# Fitting a nanobody to a helical transcriptional regulator

A lone tryptophan is the landmark of this site on a transcriptional regulator. It sits in a helix just past a short loop, beside a stretch of mostly hydrophobic side chains that gives way to asparagine, arginine and glutamine. The binder is a nanobody that reaches this surface with all three of its CDR loops. Every structure and binding effect described here is predicted by computation, with nothing measured in a laboratory.

The target: MGITKLLEVPMFEKVTKHFKVAALRRRIRKLRIDEAAQIAVVNAQVDVINKAKSAPWYFVEDMIEGNRRLAVIQAALKANLQELDRLTKRQ

The starting nanobody: QVQLVESGGGSVQAGGSLRLSCAASGSISDYLLMGWYRQAPGKQRELVAAILIVGDTKYADFVKGRFTISRDNAKNTVYLQMNSLKPEDTAVYYCKAEPLRVPRDSGEYYYWGQGTQVTVSS

Here is the predicted structure of the unmutated complex.
């Protein structure tokens, strides 16, 4: 019989949930910072291409990569927000 | 939701011509790039031709001036005019689009058509 038995299963689950929620909120905060930075990059590139008459292919590849990077960040945000909502769902 | 619908495939004899069409949902000016890829059985998908939002074009080396990519903004359509067709051009041809901006709720980042078969007989 360890200390774990003195913390009833429901109490242990509440403590574990608290740590999971805190970790998710920290991760979401970092992801939102990363998202904002990447949106600024994409917006700058779009502004350039909209004013251009021609574009070198390396610039086009950079724009495609920038969009892919942003999509990855946004997918991670969606997943972490869904998990946070699941752990903190309203009654 | 992006929908790309290819048409214009079929069977022709070597030396013949086909014109592929790709109709896009929404305005094609929302795309940085639209292009054509092909895949023969047992091979990887490869670029054939691409056209940028600014109008610049790119062709694979094997095209050698035989194919021309173009766009019609009014019809939201990209075309591939294929001339002097060879048996080695036999493949499924796919339309692809790269968005100017990834949509905010972009869980599905797939901008491929379903493909159209091109068969060139000797």
């Amino acid at each position: 019989m360890g200390i774990t038995k003195l913390l009833e299963v429901p109490m242990f689950e509440k403590v574990t949930k608290h740590f999971k929620v805190a970790a998710l909120r920290r991760r979401i905060r970092k992801l939102r910072i990363d998202e904002a930075a990447q949106i600024a990059v994409v917006n700058a590139q779009v502004d350039v291409i909209n004013k251009a008459k021609s574009a070198p292919w390396y610039f086009v590849e950079d724009m495609i990569e920038g969009n892919r990077r942003l999509a990855v960040i946004q997918a991670a945000l969606k997943a972490n927000l869904q998990e946070l909502d699941r752990l903190t769902k309203r009654q | 939701q992006v929908q790309l619908v290819e048409s214009g495939g079929g069977s022709v004899q070597a030396g013949g011509s086909l014109r592929l069409s790709c109709a896009a949902s929404g305005s094609i000016s929302d795309y940085l790039l639209m292009g054509w890829y092909r895949q023969a059985p047992g091979k990887q998908r490869e670029l054939v031709a691409a056209i940028l939002i600014v109008g610049d074009t790119k062709y694979a080396d094997f095209v050698k001036g035989r194919f021309t990519i173009s766009r019609d903004n009014a019809k939201n359509t990209v075309y591939l005019q294929m001339n002097s067709l060879k048996p080695e051009d036999t493949a499924v041809y796919y339309c692809k689009a790269e968005p100017l901006r990834v949509p905010r709720d972009s869980g599905e980042y797939y901008y491929w058509g379903q493909g159209t078969q091109v068969t060139v007989s000797s």

Residues are numbered sequentially along each chain, not by an antibody scheme. Mutations are always in the binder, and each variant is built on and compared with the best design so far, called the template.

## From the Asn67 helix to the Trp57 patch

Were the binder to carry arginine 101 to tryptophan and valine 102 to asparagine, how would it fare against the template? Likely far worse. In the template's CDR3, Arg101 hydrogen-bonds to target Asn43 and rests on Val46, while Val102 lies against target Asn67, Leu70 and Ala71. The variant has no reliable placement, perhaps because a rigid ring replaces a flexible hydrogen-bond donor and a polar amide faces greasy neighbours.

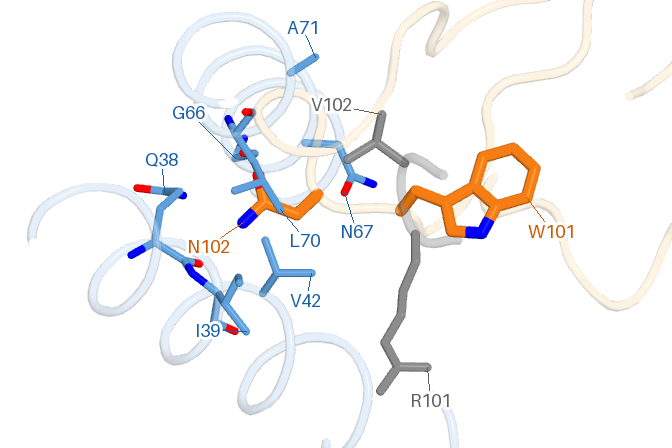
Arginine 101 to tryptophan and valine 102 to asparagine, overlaid on the template's pose near target Val42, Asn67 and Leu70, with old side chains gray, new ones orange and target residues blue. Each close-up shows one of several predicted models, with close polar atoms joined by dashes; the text follows the consensus of the predictions, so the two can differ.

How would leucine 32 to isoleucine, with arginine 104 to lysine, change engagement with the target? It is predicted to weaken sharply. CDR1's Leu32 nestles against target Val60 and Met63, whereas CDR3's Arg104 only grazes target Gln74. Both swaps look conservative, yet the model cannot place the variant with confidence. Isoleucine branches closer to the backbone, which may spoil the fit.

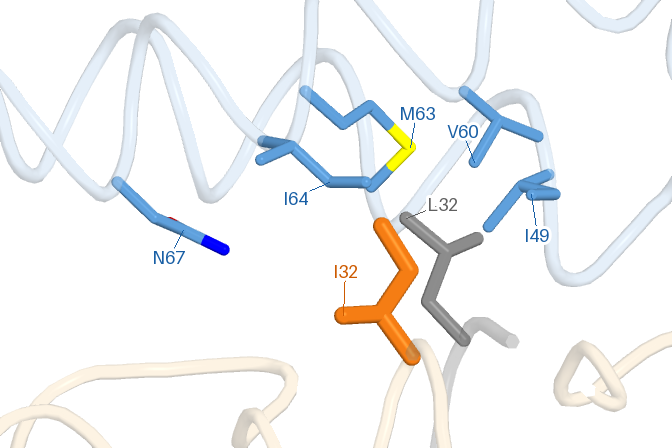
Leucine 32 to isoleucine beside target Val60, Met63 and Ile64.

Would leucine 33 to phenylalanine and leucine 52 to arginine be a step backward? Yes, predicted binding worsens greatly. Leu33 in CDR1 and Leu52 in CDR2 both lean on target Trp57, and Leu52 also meets target Val60. No dependable pose remains. Both replacements are larger, so crowding around the tryptophan is plausible.

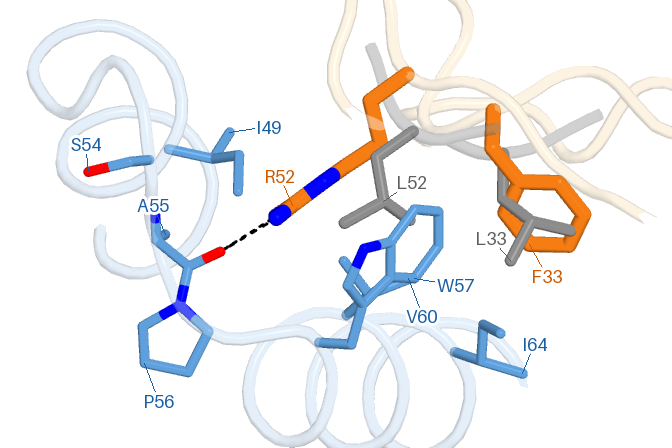
Leucine 33 to phenylalanine and leucine 52 to arginine around target Trp57 and Val60.

Is pairing aspartate 56 to histidine with lysine 58 to isoleucine harmful or helpful? Very harmful, the prediction suggests. CDR2's Asp56 hydrogen-bonds to Ser54 and the Ala55 backbone in the target's loop, and its neighbour Lys58 lies against target Trp57. The variant's position is uncertain. Histidine may fail to reproduce the carboxylate's bonds, and isoleucine lacks lysine's reach.

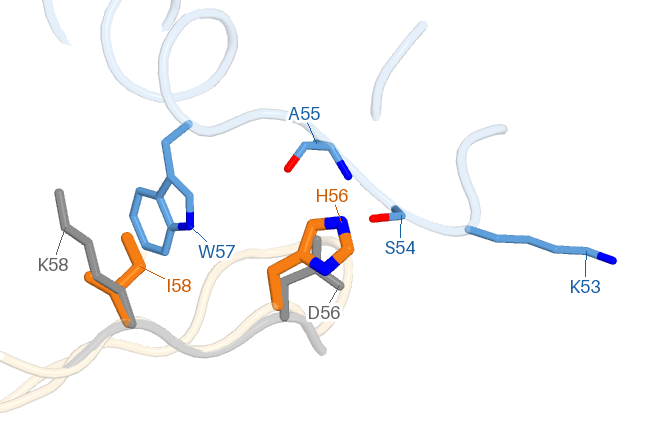
Aspartate 56 to histidine and lysine 58 to isoleucine, overlaid on the template's pose by target Ser54, Ala55 and Trp57.

How would a binder with arginine 101 to asparagine and valine 102 to arginine compare with the template? Likely far worse, with no trustworthy pose. Asparagine may be too short to reach target Asn43 as Arg101 does, and arginine brings bulk and charge to the spot beside target Leu70 where Val102 sits.

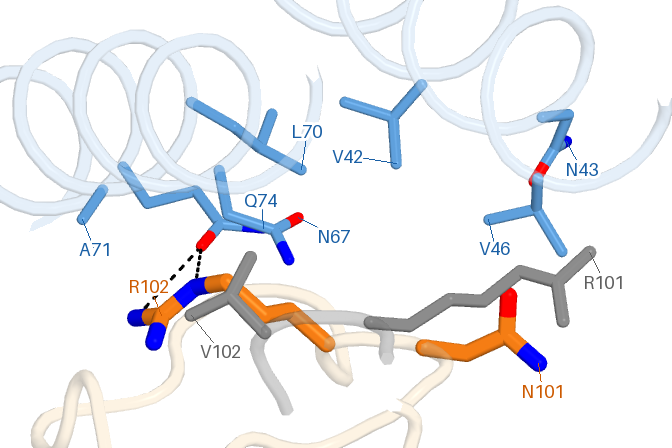
Arginine 101 to asparagine and valine 102 to arginine near target Asn43, Val46, Asn67 and Leu70.

What would valine 54 to glutamate and aspartate 56 to asparagine do to engagement? They weaken it severely in the model, leaving the pose unresolved. The binder's Val54 touches target Ile49, Ala52 and Ser54, a largely nonpolar nook that probably suits a charge poorly. Asparagine keeps the shape of Asp56 but may accept the target loop's hydrogen bonds less well.

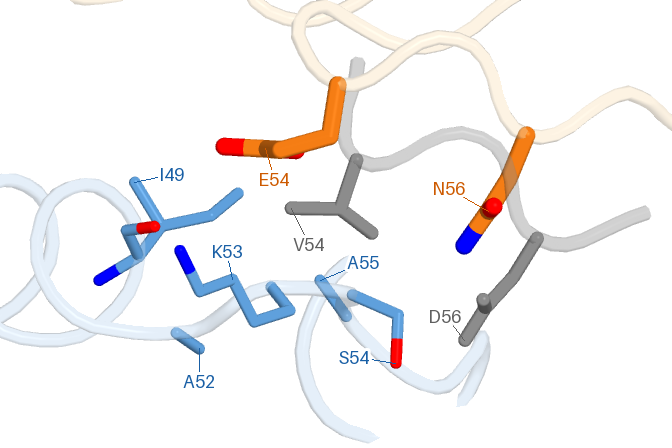
Valine 54 to glutamate and aspartate 56 to asparagine beside target Ile49, Ala52, Ser54 and Ala55.

Would leucine 52 to tryptophan, with arginine 104 to histidine, set the binder back? Yes, the expected loss is large, and no convincing complex forms. Arg104 has little contact to lose, so suspicion falls on fitting a bulky ring where Leu52 meets target Trp57 and Val60, though the pair cannot prove it.

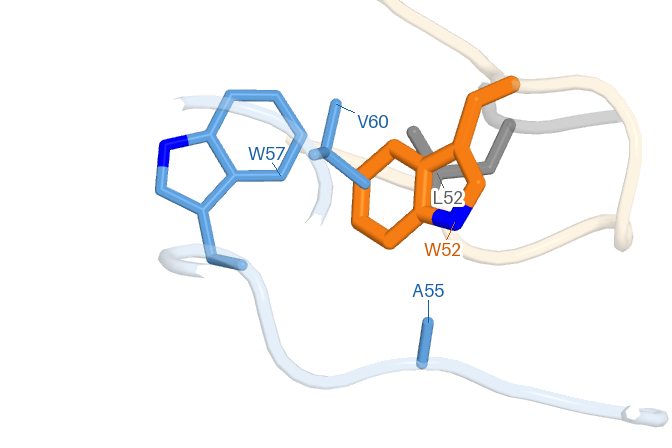
Leucine 52 to tryptophan next to target Ala55, Trp57 and Val60.

## CDR3 along Ile64, Arg68 and Gln74

Do glutamate 98 to leucine and serine 106 to threonine harm or help? They harm considerably, by this prediction. The binder's Glu98 rests against target Ile64, while its Ser106 makes no lasting contact. Leucine would seem a natural partner for isoleucine, yet the variant finds no reliable pose. The contacts do not explain this.

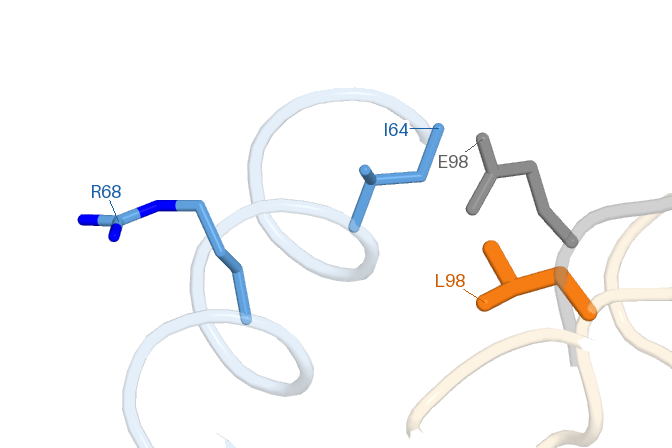
Glutamate 98 to leucine near target Ile64 and Arg68.

Were the binder to carry leucine 52 to alanine and tyrosine 109 to arginine, how would it fare? Likely worse than the template, and its placement is doubtful. Alanine offers target Trp57 and Val60 little of Leu52's surface. CDR3's Tyr109 lies against target Arg68, so an arginine there could set like charges side by side.

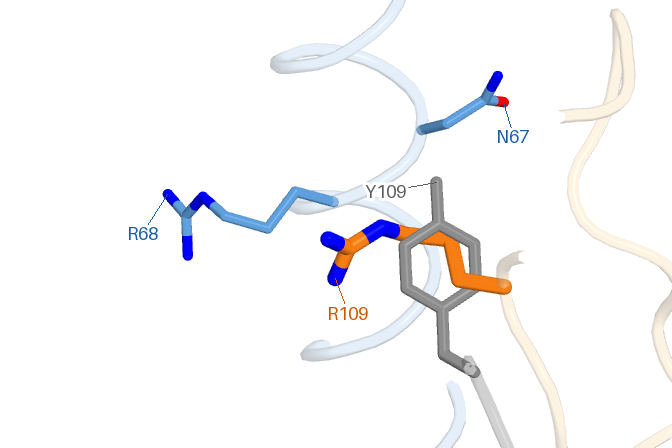
Tyrosine 109 to arginine beside target Asn67 and Arg68.

How would arginine 104 to tyrosine and tyrosine 109 to glutamate change engagement? The model has it weakening. Tyr104 merely brushes target Gln74, as the arginine did. Glu109 forms a salt bridge with target Arg68 and touches Asn67 and Ala71, but across the interface the binder's Asp56 loses its hydrogen bond to target Ser54. An attractive new charge pair does not guarantee a better design.

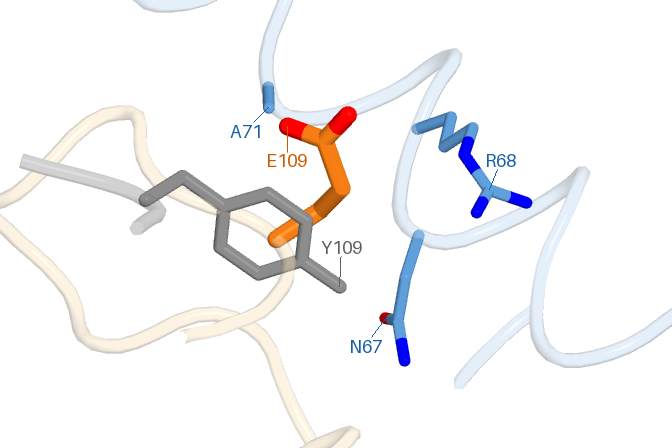
Tyrosine 109 to glutamate by target Asn67, Arg68 and Ala71, with the template overlaid on the variant's pose.

Would glutamate 98 to asparagine and arginine 104 to proline be a step backward? No, a predicted step forward, and this variant becomes the template. Asn98 keeps the contact with target Ile64, Pro104 still only skims target Gln74, and the binder's Ile53 now reaches target Ile49. Proline may stiffen CDR3, or a short neutral amide may sit more comfortably beside Ile64. Neither mutation can be credited alone.

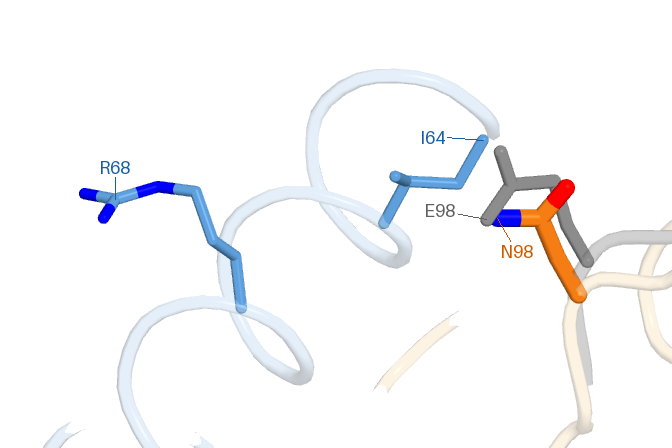
Glutamate 98 to asparagine near target Ile64 and Arg68.

Is valine 102 to asparagine, together with tyrosine 109 to arginine, harmful or helpful? Very harmful, going by the model, which cannot settle on a pose. In this template, Tyr109 spreads across target Ile64, Asn67, Arg68 and Ala71, and Val102 both touches target Asn67 and hydrogen-bonds to it through its backbone. The mutations probably disturb the grip on that helix.

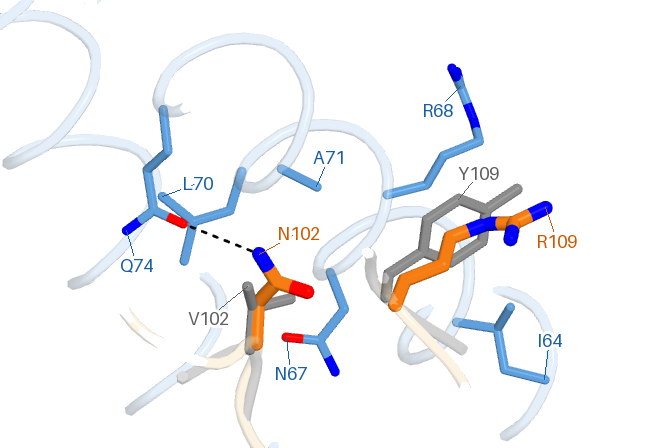
Valine 102 to asparagine and tyrosine 109 to arginine along target Ile64, Asn67, Arg68 and Ala71.

How would a binder with aspartate 105 to glutamate and glycine 107 to asparagine fare? Likely better than the template, so both mutations carry forward. Position 105 stays at the fringe of target Gln74. The backbone hydrogen bond from Gly107 to that glutamine gives way to contact between Asn107 and target Ala75, and the binder's Val102 settles against target Leu70. The added packing may outweigh the lost bond.

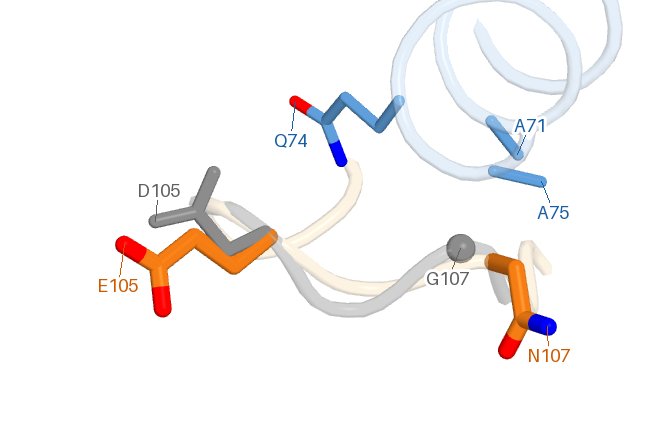
Aspartate 105 to glutamate and glycine 107 to asparagine near target Ala71, Gln74 and Ala75.

## The Ser54 loop and the helices around it

How would aspartate 56 to threonine and glutamate 105 to asparagine alter engagement? It is expected to fall steeply, with no secure pose. Glu105 hardly meets the target, whereas Asp56 bonds to target Ser54 and Ala55. Histidine, asparagine and now threonine at 56 all appear in much poorer variants, which suggests that the carboxylate matters.

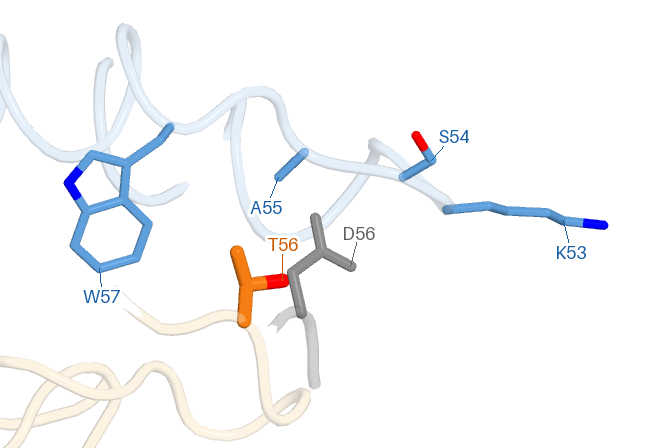
Aspartate 56 to threonine beside target Ser54, Ala55 and Trp57.

Would leucine 52 to asparagine and valine 54 to leucine cost the binder ground? No, it gains ground in the prediction, and this becomes the template. Asn52 keeps leucine's contacts with target Trp57 and Val60, so similar size may count for more here than greasiness. Where the template's Val54 touches target Ile49 and Ser54, the longer Leu54 also reaches target Ala52 and Ala55, apparently filling the nook. The binder's Asp56 now meets target Trp57 too.

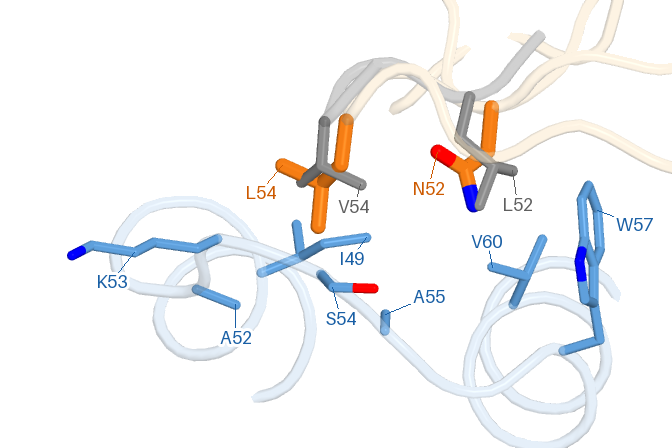
Leucine 52 to asparagine and valine 54 to leucine among target Ile49, Ala52, Ser54, Ala55, Trp57 and Val60.

Are leucine 32 to threonine and asparagine 98 to serine harmful or helpful? Strongly harmful, as computed, and the pose becomes unclear. Both shorten side chains that rest on hydrophobic residues, Leu32 on target Val60 and Met63, and Asn98 on target Ile64. Threonine also shares the early branching of the isoleucine tried at 32, a shape that may not fit.

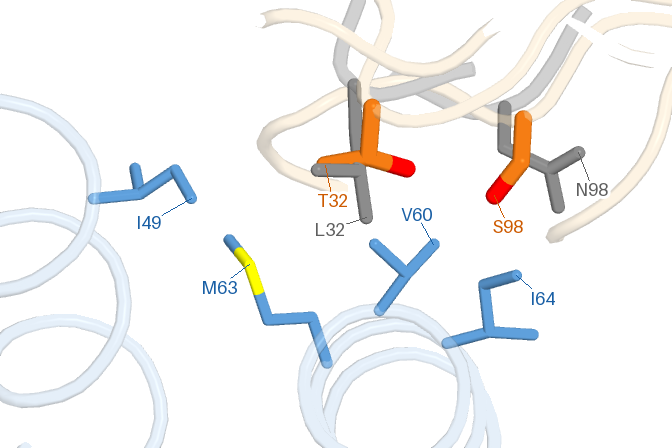
Leucine 32 to threonine and asparagine 98 to serine facing target Val60, Met63 and Ile64.

Were leucine 33 to asparagine combined with leucine 100 to aspartate, how would the binder fare? Likely far worse, without a credible placement. Leu33 covers part of target Trp57, while CDR3's Leu100 sits on target Val46 and hydrogen-bonds through its backbone to target Asn67. Polar replacements would be costly to bury on these surfaces, especially a charged aspartate.

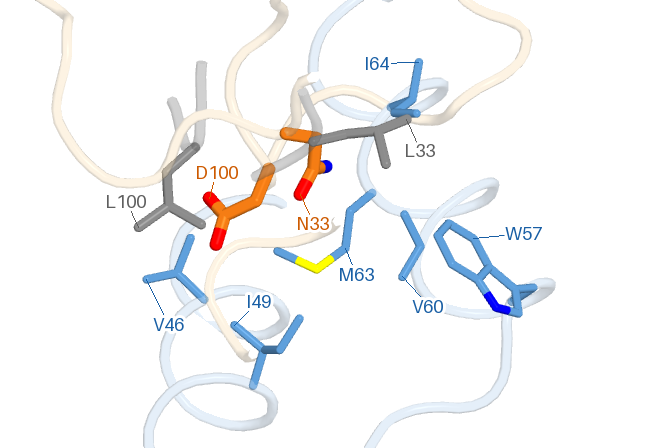
Leucine 33 to asparagine and leucine 100 to aspartate, overlaid on the template's pose near target Val46, Ile49 and Trp57.

How would leucine 54 to valine and tyrosine 109 to histidine change engagement? Modelled engagement weakens. Val54 keeps target Ser54 and Ala55 but lets go of target Ile49 and Ala52. His109 holds target Asn67 and Arg68 but misses Ile64 and Ala71, and the binder's Asp56 no longer nestles against target Ser54. Both smaller side chains seem to leave useful surface uncovered.

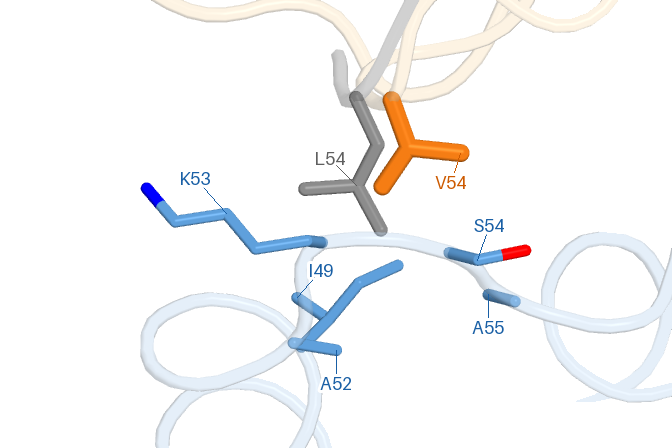
Leucine 54 to valine by target Ile49, Ala52, Ser54 and Ala55.

Would asparagine 52 to tryptophan and tyrosine 109 to valine be a step backward? Yes, predicted binding worsens greatly, and the model offers no firm pose. Tryptophan may again crowd target Trp57 and Val60, where Asn52 fits, while valine is probably too short to span target Ile64 through Ala71 as Tyr109 does.

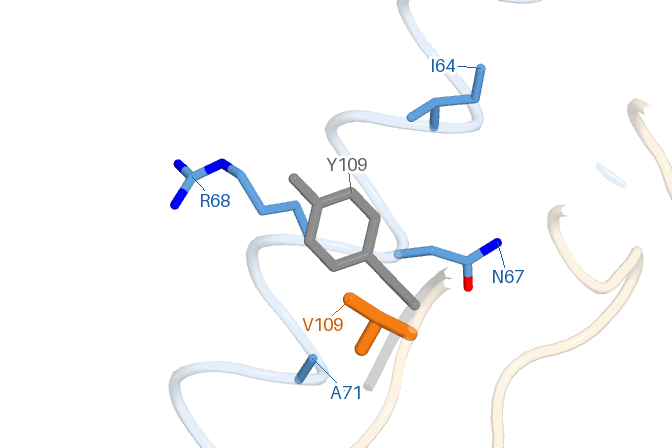
Tyrosine 109 to valine, overlaid on the template's pose along target Ile64, Asn67, Arg68 and Ala71.

## The interface as a whole

The best design keeps six mutations: leucine 52 to asparagine, valine 54 to leucine, glutamate 98 to asparagine, arginine 104 to proline, aspartate 105 to glutamate and glycine 107 to asparagine. It is predicted to bind far better than the starting nanobody, and its interface is modelled with confidence.

Its sequence: QVQLVESGGGSVQAGGSLRLSCAASGSISDYLLMGWYRQAPGKQRELVAAINILGDTKYADFVKGRFTISRDNAKNTVYLQMNSLKPEDTAVYYCKANPLRVPPESNEYYYWGQGTQVTVSS

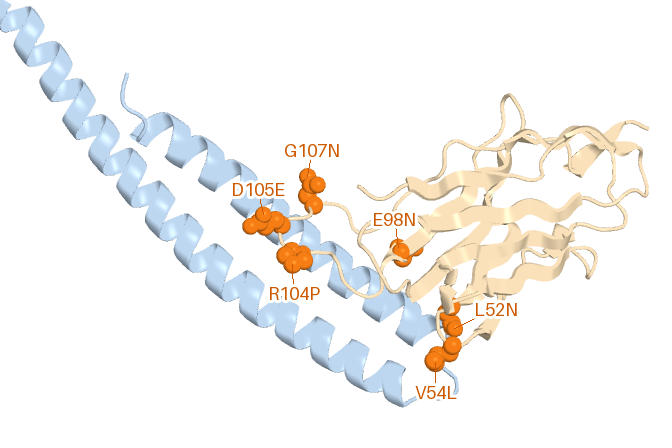
The final complex, with the target pale blue, the binder pale orange and side chains that differ from the start shown as orange spheres.

Because mutations come in pairs, preferences at single positions remain inferences. Around target Trp57, Val60 and Met63, the predictions favor leucines at binder positions 32 and 33, lysine at 58, and a medium-sized side chain at 52, such as asparagine. At the target's loop, they favor a leucine at 54 that reaches Ile49 and an aspartate at 56 that bonds to Ser54 and Ala55.

In CDR3, they favor Asn98 against target Ile64, Leu100 on target Val46, Arg101 reaching target Asn43, a compact Val102, and the broad ring of Tyr109 across target Ile64 to Ala71. The binder's backbone supplies hydrogen bonds to target Asn67 from positions 99, 100 and 102, and to target Gln74 from 103 and 106. The loop's edge has room for change, accepting Pro104, Glu105 and Asn107.

The predictions weigh against bulky residues or alanine at 52, early branching at 32, charges at 54, 100 or 102, and giving up Asp56 or Tyr109, even when the replacement at 109 offers a salt bridge.